The binder covers a patch of β-strands on a bacterial Cupin 2 conserved barrel domain-containing protein, along with the adjoining N-terminal tip. Exposed hydrophobic side chains share this surface with positively charged lysines and arginines.

Target sequence: MLEIIRIPQGKVFIKQTSAGTSEGLLSLDPGQEISGHNKPIFEELEQLRGESIIRIYEETSVIMEKKLMPGDKYTIPMNKTHTHLNPLDSPSVLMWKFHGNAMDIINLLRINYGQ

Starting design, a 94-residue minibinder: MKEEKIPLNLLQAAELLELIDEGAKKSPKAKKFFRKDVEKIRGVENEKGKIVKNVEEIRAFIKFLAKEADPEYAKELAKVLERLKEEAEREAKQ

The two are predicted to dock like this:
Amino acid sequence: MLEIIRIPQGKVFIKQTSAGTSEGLLSLDPGQEISGHNKPIFEELEQLRGESIIRIYEETSVIMEKKLMPGDKYTIPMNKTHTHLNPLDSPSVLMWKFHGNAMDIINLLRINYGQ
Amino acid sequence: MKEEKIPLNLLQAAELLELIDEGAKKSPKAKKFFRKDVEKIRGVENEKGKIVKNVEEIRAFIKFLAKEADPEYAKELAKVLERLKEEAEREAKQ
């Protein structure tokens, strides 16, 4: 059952979630930046509309920056802090897929922002 | 009665759900209507990965919005529903 959760930076859509995989969309409003997870789970991204800038951190320093254009795919390194930034004046929509148990991350999102 | 269902891709389903969710915020009664039949309105994934939505229930929600909350918003939502139905029908023929 498709779910929408509104957050300060935009919207998260959850297509499905399970102990083994979870997937959905992230829609970021213009100029917004949001932190991802830093858990040891595998995450795949695909940019669908607009652009995203993915920044990978060690402590407080950006060690990698990747710009995603529509159609681009990217795999987030496990155990690395990262952010998603929408650099444009229009919404950015990307597809995300977790490989592993991300139910704690998703349930926290539901608790903090769910309806 | 004939149940009309449309299989949507994820972007189409998300666009429609966002607008329905915004409509539900127009009044407490609209929110209650949305929650009453959430599965039919939010849709269910089929074996091909499409999100199948019940059009009859969504049209009932649109009529409720037109009467109860915001007739201009209901009109715009109806246009989006018909556009997405046409898109999904074209995709099914390919």
């Amino acid at each position: 059952m498709l779910e929408i959760i509104r957050i300060p930076q935009g919207k998260v859509f959850i297509k499905q979630t399970s102990a083994g995989t979870s997937e959905g969309l992230l829609s970021l409003d213009p100029g917004q930046e949001i932190s991802g997870h830093n858990k040891p789970i595998f995450e795949e991204l695909e940019q669908l509309r607009g652009e995203s800038i993915i920044r990978i951190y060690e402590e407080t320093s950006v060690i990698m920056e990747k710009k995603l254009m529509p159609g681009d795919k990217y795999t987030i390194p496990m155990n690395k802090t990262h952010t998603h930034l929408n650099p444009l004046d229009s919404p950015s929509v990307l597809m995300w897929k977790f490989h592993g148990n991300a139910m704690d991350i998703i349930n926290l999102l539901r608790i903090n922002y769910g309806q | 009665m004939k149940e009309e269902k449309i299989p949507l891709n994820l972007l189409q389903a998300a666009e429609l759900l966002e607008l329905i969710d915004e409509g539900a915020k127009k009044s407490p009664k609209a929110k209650k209507f949305f929650r009453k039949d959430v599965e039919k309105i939010r849709g269910v994934e089929n074996e091909k990965g499409k999100i199948v939505k019940n059009v009859e229930e969504i049209r009932a929600f649109i009529k409720f919005l037109a009467k109860e909350a915001d007739p201009e918003y209901a009109k715009e939502l109806a246009k989006v529903l018909e556009r997405l139905k046409e898109e999904a029908e074209r995709e099914a023929k390919q």

The binder's first helix lies across the target's Leu2, Ile4, Phe13, Leu25, Leu48 and Val93, with acidic side chains facing target Arg6 and Lys11. Its second helix meets target Met1, and two strands reach target Lys15. All structures and binding effects here come from computation rather than measurement. Each step makes one or two replacements in the best design so far.

## Step 1: Leu11Pro + Leu17Met

Both leucines belong to the binder's first helix, where Leu11 rests on target Leu48 and Val93, and Leu17 on target Leu2, Glu3 and Ile4. The calculation strongly disfavors the pair. No reliable binding arrangement emerges. Proline probably disrupts the helix, although its effect cannot be separated from that of the methionine.

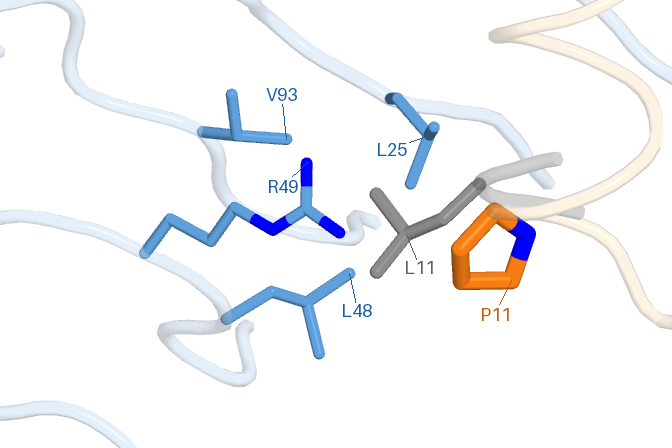
Leu11Pro beside target Leu48 and Val93, with the old side chain gray, the new one orange and target residues blue. Only one of the repeated predictions is pictured each time, with dashes for its possible hydrogen bonds; the text counts only contacts that most of the models share.

## Step 2: Lys31Met

Lys31, in the binder's second helix, has no lasting contact with the target. Methionine is neither favored nor disfavored, and the starting design stays. The new side chain only grazes target Gln115, probably too lightly to matter.

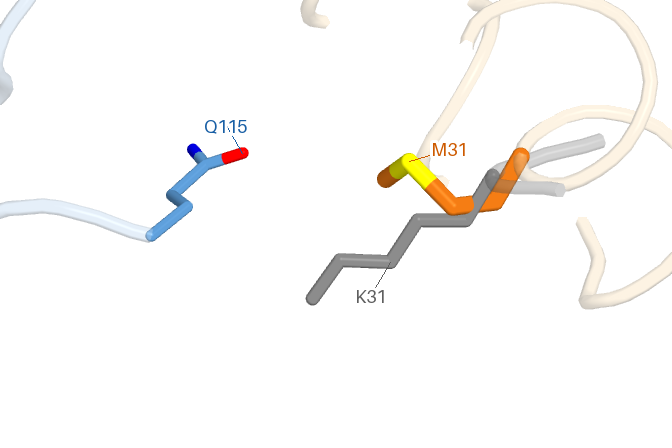
Lys31Met near target Gln115.

## Step 3: Lys31Ala

The same noncontacting lysine is shortened to alanine. The calculation shows no real preference. Alanine also stays clear of the target, so both replacements suggest that this position contributes little to the interface. Lysine remains.

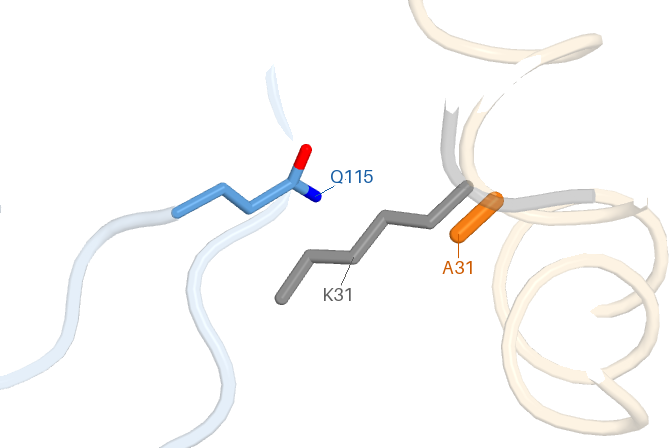
Lys31Ala, shown with target Gln115.

## Step 4: Leu17Lys + Asp21Ala

Binder Leu17 covers target Leu2 through Ile4, while Asp21, one helical turn along, touches target Ile4 and forms a salt bridge with Arg6. This combination is strongly disfavored. The binder can no longer be placed with confidence. Putting a charge on a hydrophobic patch and removing a salt bridge could each contribute.

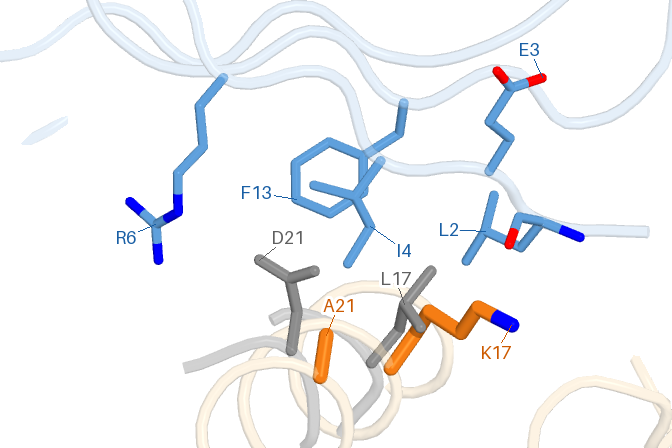
Leu17Lys + Asp21Ala opposite target Leu2, Glu3, Ile4 and Arg6.

## Step 5: Glu18Asp

Glu18, in the binder's first helix, lies against target Ile4, Lys11 and Phe13, pairs with the charge of Lys11 and hydrogen-bonds to the backbone of Arg6. Aspartate is favored by the calculation and enters the best design so far. It keeps these contacts and adds a salt bridge to target Arg6, while binder Leu10 picks up target Gly24. The shorter side chain appears to hold its carboxylate where both positive groups can reach it.

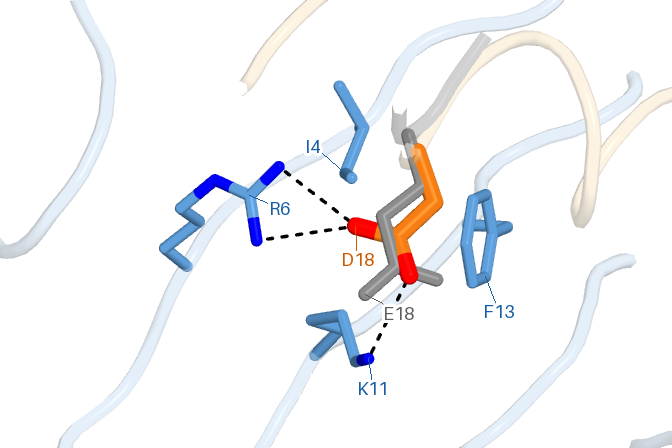
Glu18Asp among target Ile4, Arg6, Lys11 and Phe13.

## Step 6: Leu11Ile + Glu22Ile

In the current model, binder Leu11 contacts target Arg49 and Val93, and binder Glu22 forms a salt bridge with target Arg6. The calculation is essentially indifferent to the pair, which is not kept. Ile11 meets target Leu48 and Arg49, Ile22 only brushes Arg6, and binder Leu10 leaves target Gly24. Position 11 seems to accept a similar hydrophobic residue, and the Glu22 bridge may be dispensable, unless opposing effects cancel.

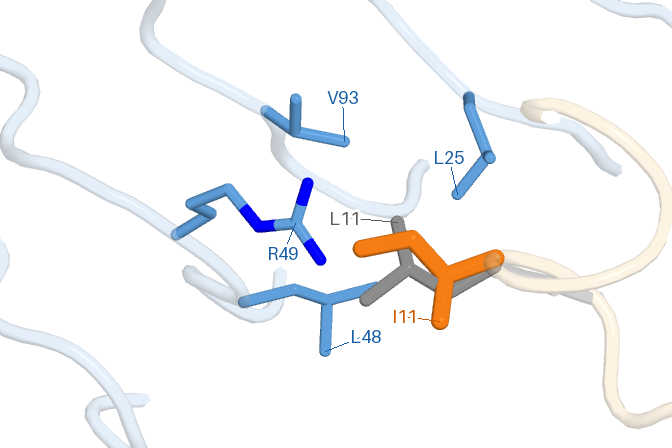
Leu11Ile beside target Leu48, Arg49 and Val93.

## Step 7: Leu10Asp + Asp21Trp

On the binder's first helix, Leu10 sits against target Lys15, Gly24 and Leu25, and Asp21 engages target Ile4 and Arg6. Together the replacements are heavily disfavored. There is no trustworthy complex to inspect. Plausibly, aspartate is costly to bury at position 10, while tryptophan adds bulk and removes a charge pair.

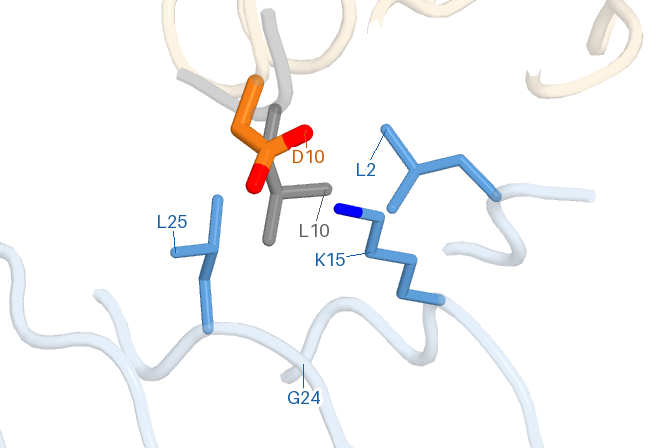
Leu10Asp near target Lys15, Gly24 and Leu25.

## Step 8: Val38Lys

Val38, on the binder's second helix, makes only glancing contact with target Met1 at this stage. Lysine comes out about even, so valine stays. The contact remains marginal, suggesting an edge position where a charge can point into solvent.

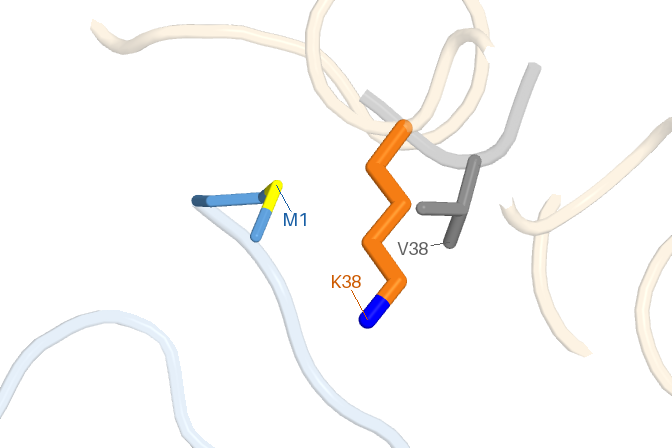
Val38Lys next to target Met1.

## Step 9: Ala14Val + Arg42Ile

Ala14 in the binder's first helix faces target Phe13, and Arg42 in its second helix leans on target Met1. The calculation disfavors this variant by a wide margin. Val14 reaches target Val93 as well as Phe13, Ile42 loses touch with the target, and the binder shifts. Despite some new contacts elsewhere, binder Leu17 comes off target Leu2 and Glu3. Branched valine may wedge the helix out of place, though the loss at position 42 could also matter.

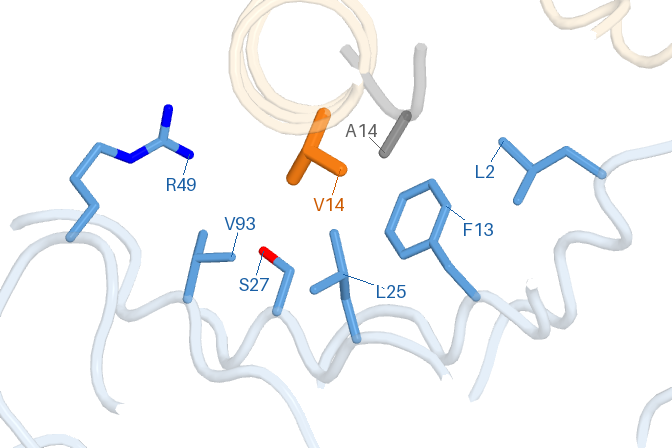
Ala14Val facing target Phe13, Leu25 and Val93.

## Step 10: Asp21Ile

Binder Asp21, the partner of target Ile4 and Arg6, is now replaced alone. Isoleucine is strongly disfavored. It still touches Ile4, but the salt bridge disappears, as does the hydrogen bond from binder Asp18 to the Arg6 backbone. New contacts around target Met1 and Leu2 do not compensate. The carboxylate at position 21 probably helps organize the whole network around Arg6.

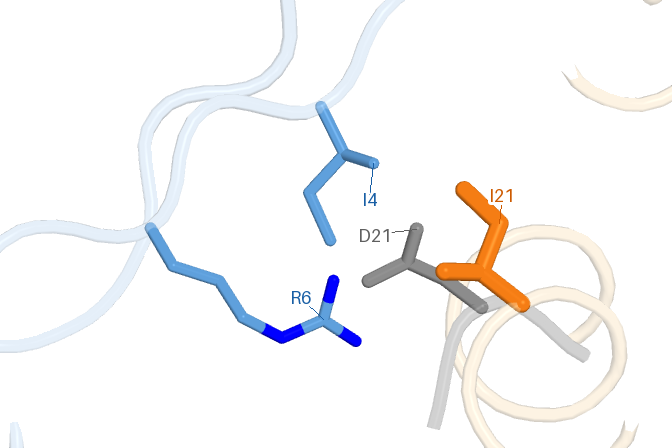
Asp21Ile beside target Ile4 and Arg6.

## Step 11: Glu57Val + Lys85Ile

Glu57 and Lys85 lie in the binder's third and fourth helices, and neither has a persistent target contact. The calculation favors the pair, and both replacements are carried forward. The new residues also stay off the target, and binder Leu11 loses its contact with target Arg49. The contacts do not explain the gain; an effect on the binder's own fold is possible.

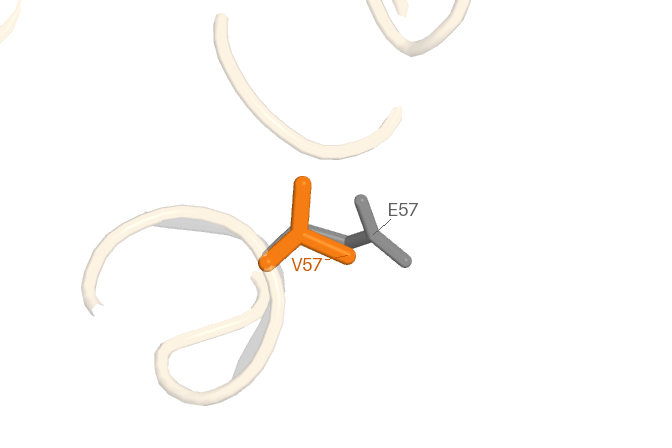
Glu57Val, with no target residue near enough to draw.

## Step 12: Leu10Asp

This time binder Leu10, which covers target Lys15, Gly24 and Leu25, changes on its own. The replacement is disfavored. Asp10 still meets Leu25 and gains a salt bridge with Lys15, but it loses Gly24, and binder Asp18 slips off target Phe13. A new charge pair apparently does not repay the loss of leucine's hydrophobic coverage.

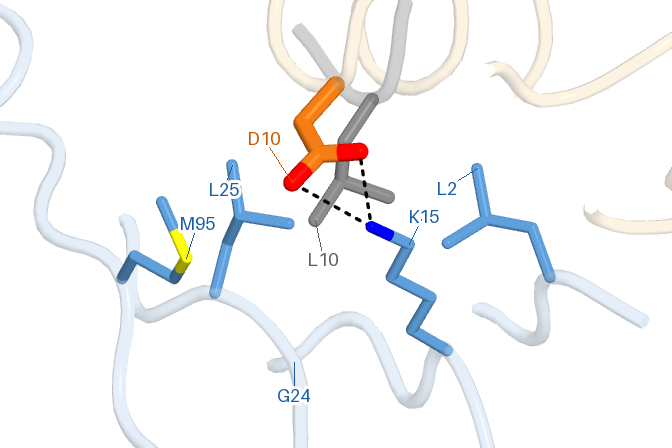
Leu10Asp with target Lys15, Gly24, Leu25 and Met95.

## Step 13: Asp21Lys + Arg42Asp

Two binder charges are reversed: that of Asp21, which contacts target Ile4 and Arg6, and that of Arg42, which lies on target Met1 and Leu2. The result is strongly disfavored by the calculation. Asp42 keeps Met1 and hydrogen-bonds to the Leu2 backbone. Lys21 keeps Ile4 but cannot pair with Arg6, and binder Asp18 again loses its bond to the Arg6 backbone. The resemblance to step 10 points to position 21 as a likely cause.

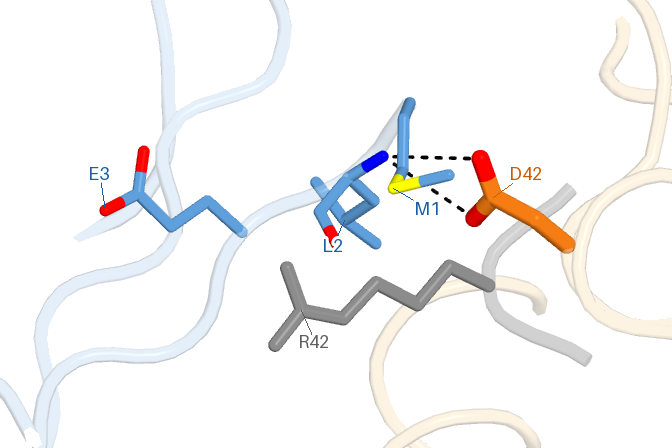
Arg42Asp near target Met1, Leu2 and Glu3.

## Step 14: Ala30Leu + Arg42Asn

Both positions are in the binder's second helix, with Ala30 off the interface and Arg42 against target Met1 and Leu2. This variant is favored and becomes the best design so far. Asn42 retains Met1 and hydrogen-bonds to the Leu2 backbone, while binder Val38 and Ile51 settle onto target Met1 and Leu2, respectively. A closer fit around the target's N-terminus is a plausible reason. Leu30 makes no stable target contact, but it may contribute through the fold.

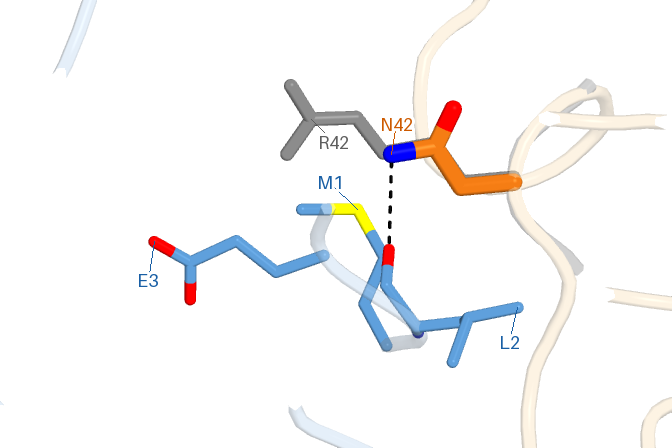
Arg42Asn alongside target Met1, Leu2 and Glu3.

## Step 15: Ala13Glu + Ala14Met

Of these neighbors in the binder's first helix, Ala13 skims target Leu2 and Ala14 rests on target Phe13. The calculation heavily disfavors enlarging them together. Glu13 presses on Leu2, and Met14 spreads over target Phe13, Leu25 and Val93. However, the binder moves, and its Leu17 and Asp18 both lose target Ile4. As in step 9, extra bulk here seems to create local contacts at the expense of the helix's seating.

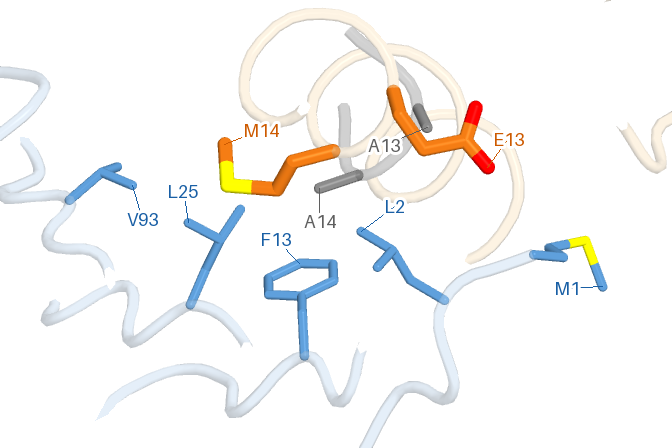
Ala13Glu + Ala14Met opposite target Leu2, Phe13, Leu25 and Val93.

## Step 16: Glu22Trp + Lys53Ile

Binder Glu22 pairs with target Arg6, and Lys53, on the binder's third strand, just reaches target Leu2. These replacements are strongly disfavored. Trp22 hardly meets Arg6, and Ile53 has no lasting target contact. Binder Val38 and Ile51 release target Met1 and Leu2, and a backbone hydrogen bond between binder Gly43 and target Leu2 is lost. Since step 6 tolerates losing the Glu22 bridge, the loosened hold on the N-terminus is the likelier explanation, though either replacement could cause it.

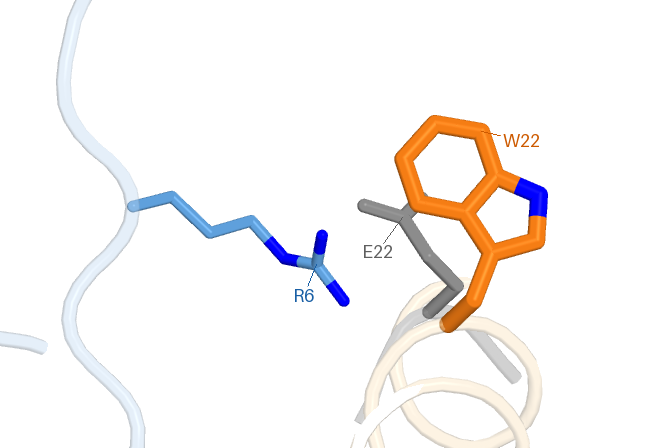
Glu22Trp next to target Arg6.

## Step 17: Ala14Lys + Gly43Ala

Binder Ala14 sits on target Phe13, while Gly43, in a binder loop, bonds backbone to backbone with target Leu2. The pair is disfavored by a large margin. The prediction offers no dependable placement for the binder. Lysine may be too large and polar for the space over Phe13, and alanine may restrict a loop shape that glycine allows.

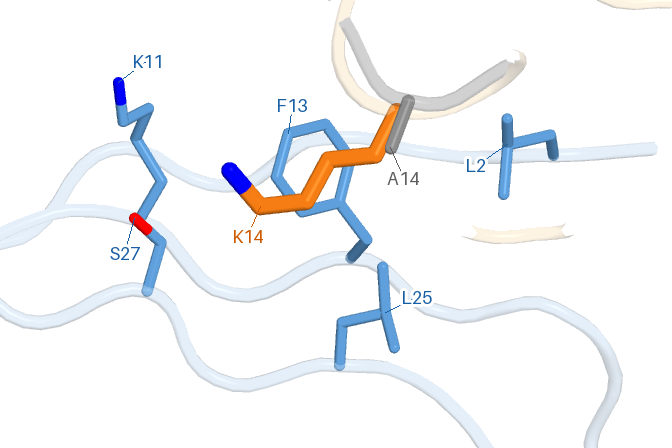
Ala14Lys, overlaid on the earlier design's pose, near target Lys11, Phe13 and Leu25.

## Step 18: Leu11Ala + Asn42Asp

Binder Leu11 now contacts target Leu48, and binder Asn42 holds target Met1 and the Leu2 backbone. The calculation strongly disfavors this combination. No well-defined complex results. Aspartate at position 42 can make the backbone bond, as step 13 shows, so the lost leucine bulk is a reasonable suspect, but neither replacement is tested alone.

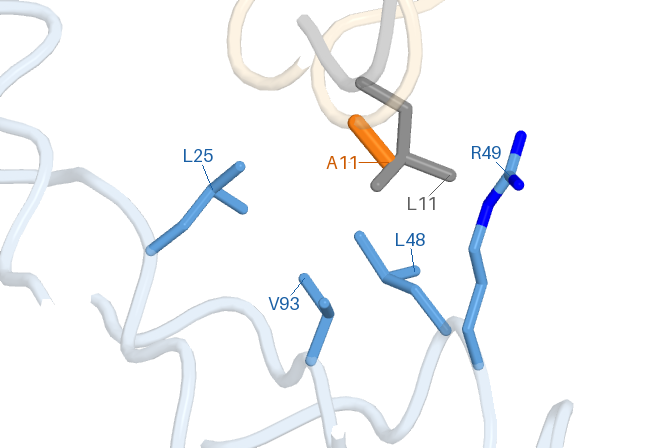
Leu11Ala beside target Leu25, Leu48, Arg49 and Val93.

## The resulting design

The best design overall comes from step 14 and carries Glu18Asp + Ala30Leu + Arg42Asn + Glu57Val + Lys85Ile. The calculation strongly favors it over the start and predicts its interface with confidence.

Final sequence: MKEEKIPLNLLQAAELLDLIDEGAKKSPKLKKFFRKDVEKINGVENEKGKIVKNVEVIRAFIKFLAKEADPEYAKELAKVLERLIEEAEREAKQ

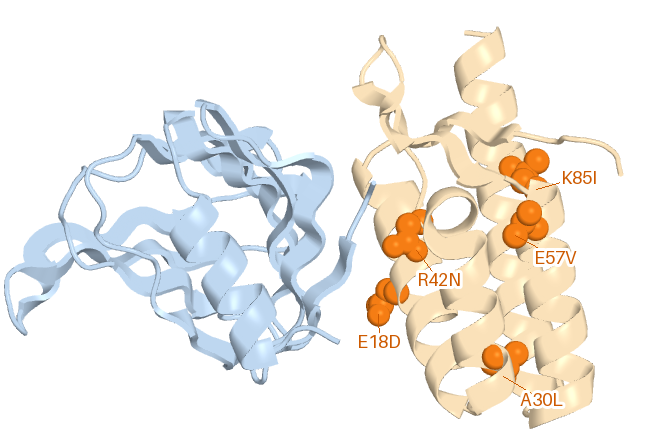
The whole final complex, with the target pale blue, the binder pale orange and side chains that differ from the start as orange spheres.

## What this target wants from a binder

The predictions favor a helix lying close against the target's strands. Binder Leu10, Leu11 and Leu17 supply hydrophobic cover for target Leu25, Leu48, Leu2 and Ile4, with isoleucine apparently acceptable at position 11. Between them, a small alanine at position 14 fits over target Phe13. Short acidic side chains are preferred at binder positions 18 and 21, where both pair with target Arg6 and Asp18 also reaches Lys11. Single replacements directly support the choices at positions 10, 18 and 21; the others are inferred from pairs.

The favored models also hold the target's Met1 and Leu2, using hydrogen bonds from binder Asn42 and Gly43 and nonpolar contacts from Val38 and Ile51. Position 38 tolerates lysine when its contact is marginal, and position 31 appears permissive.

The predictions argue against removing the acid at position 21 or putting one at position 10. Less directly, they warn against bulk at position 14, charge at position 17, and proline or alanine at position 11. Added contacts appear to bring little predicted benefit when they displace the helix or disturb the network around target Arg6.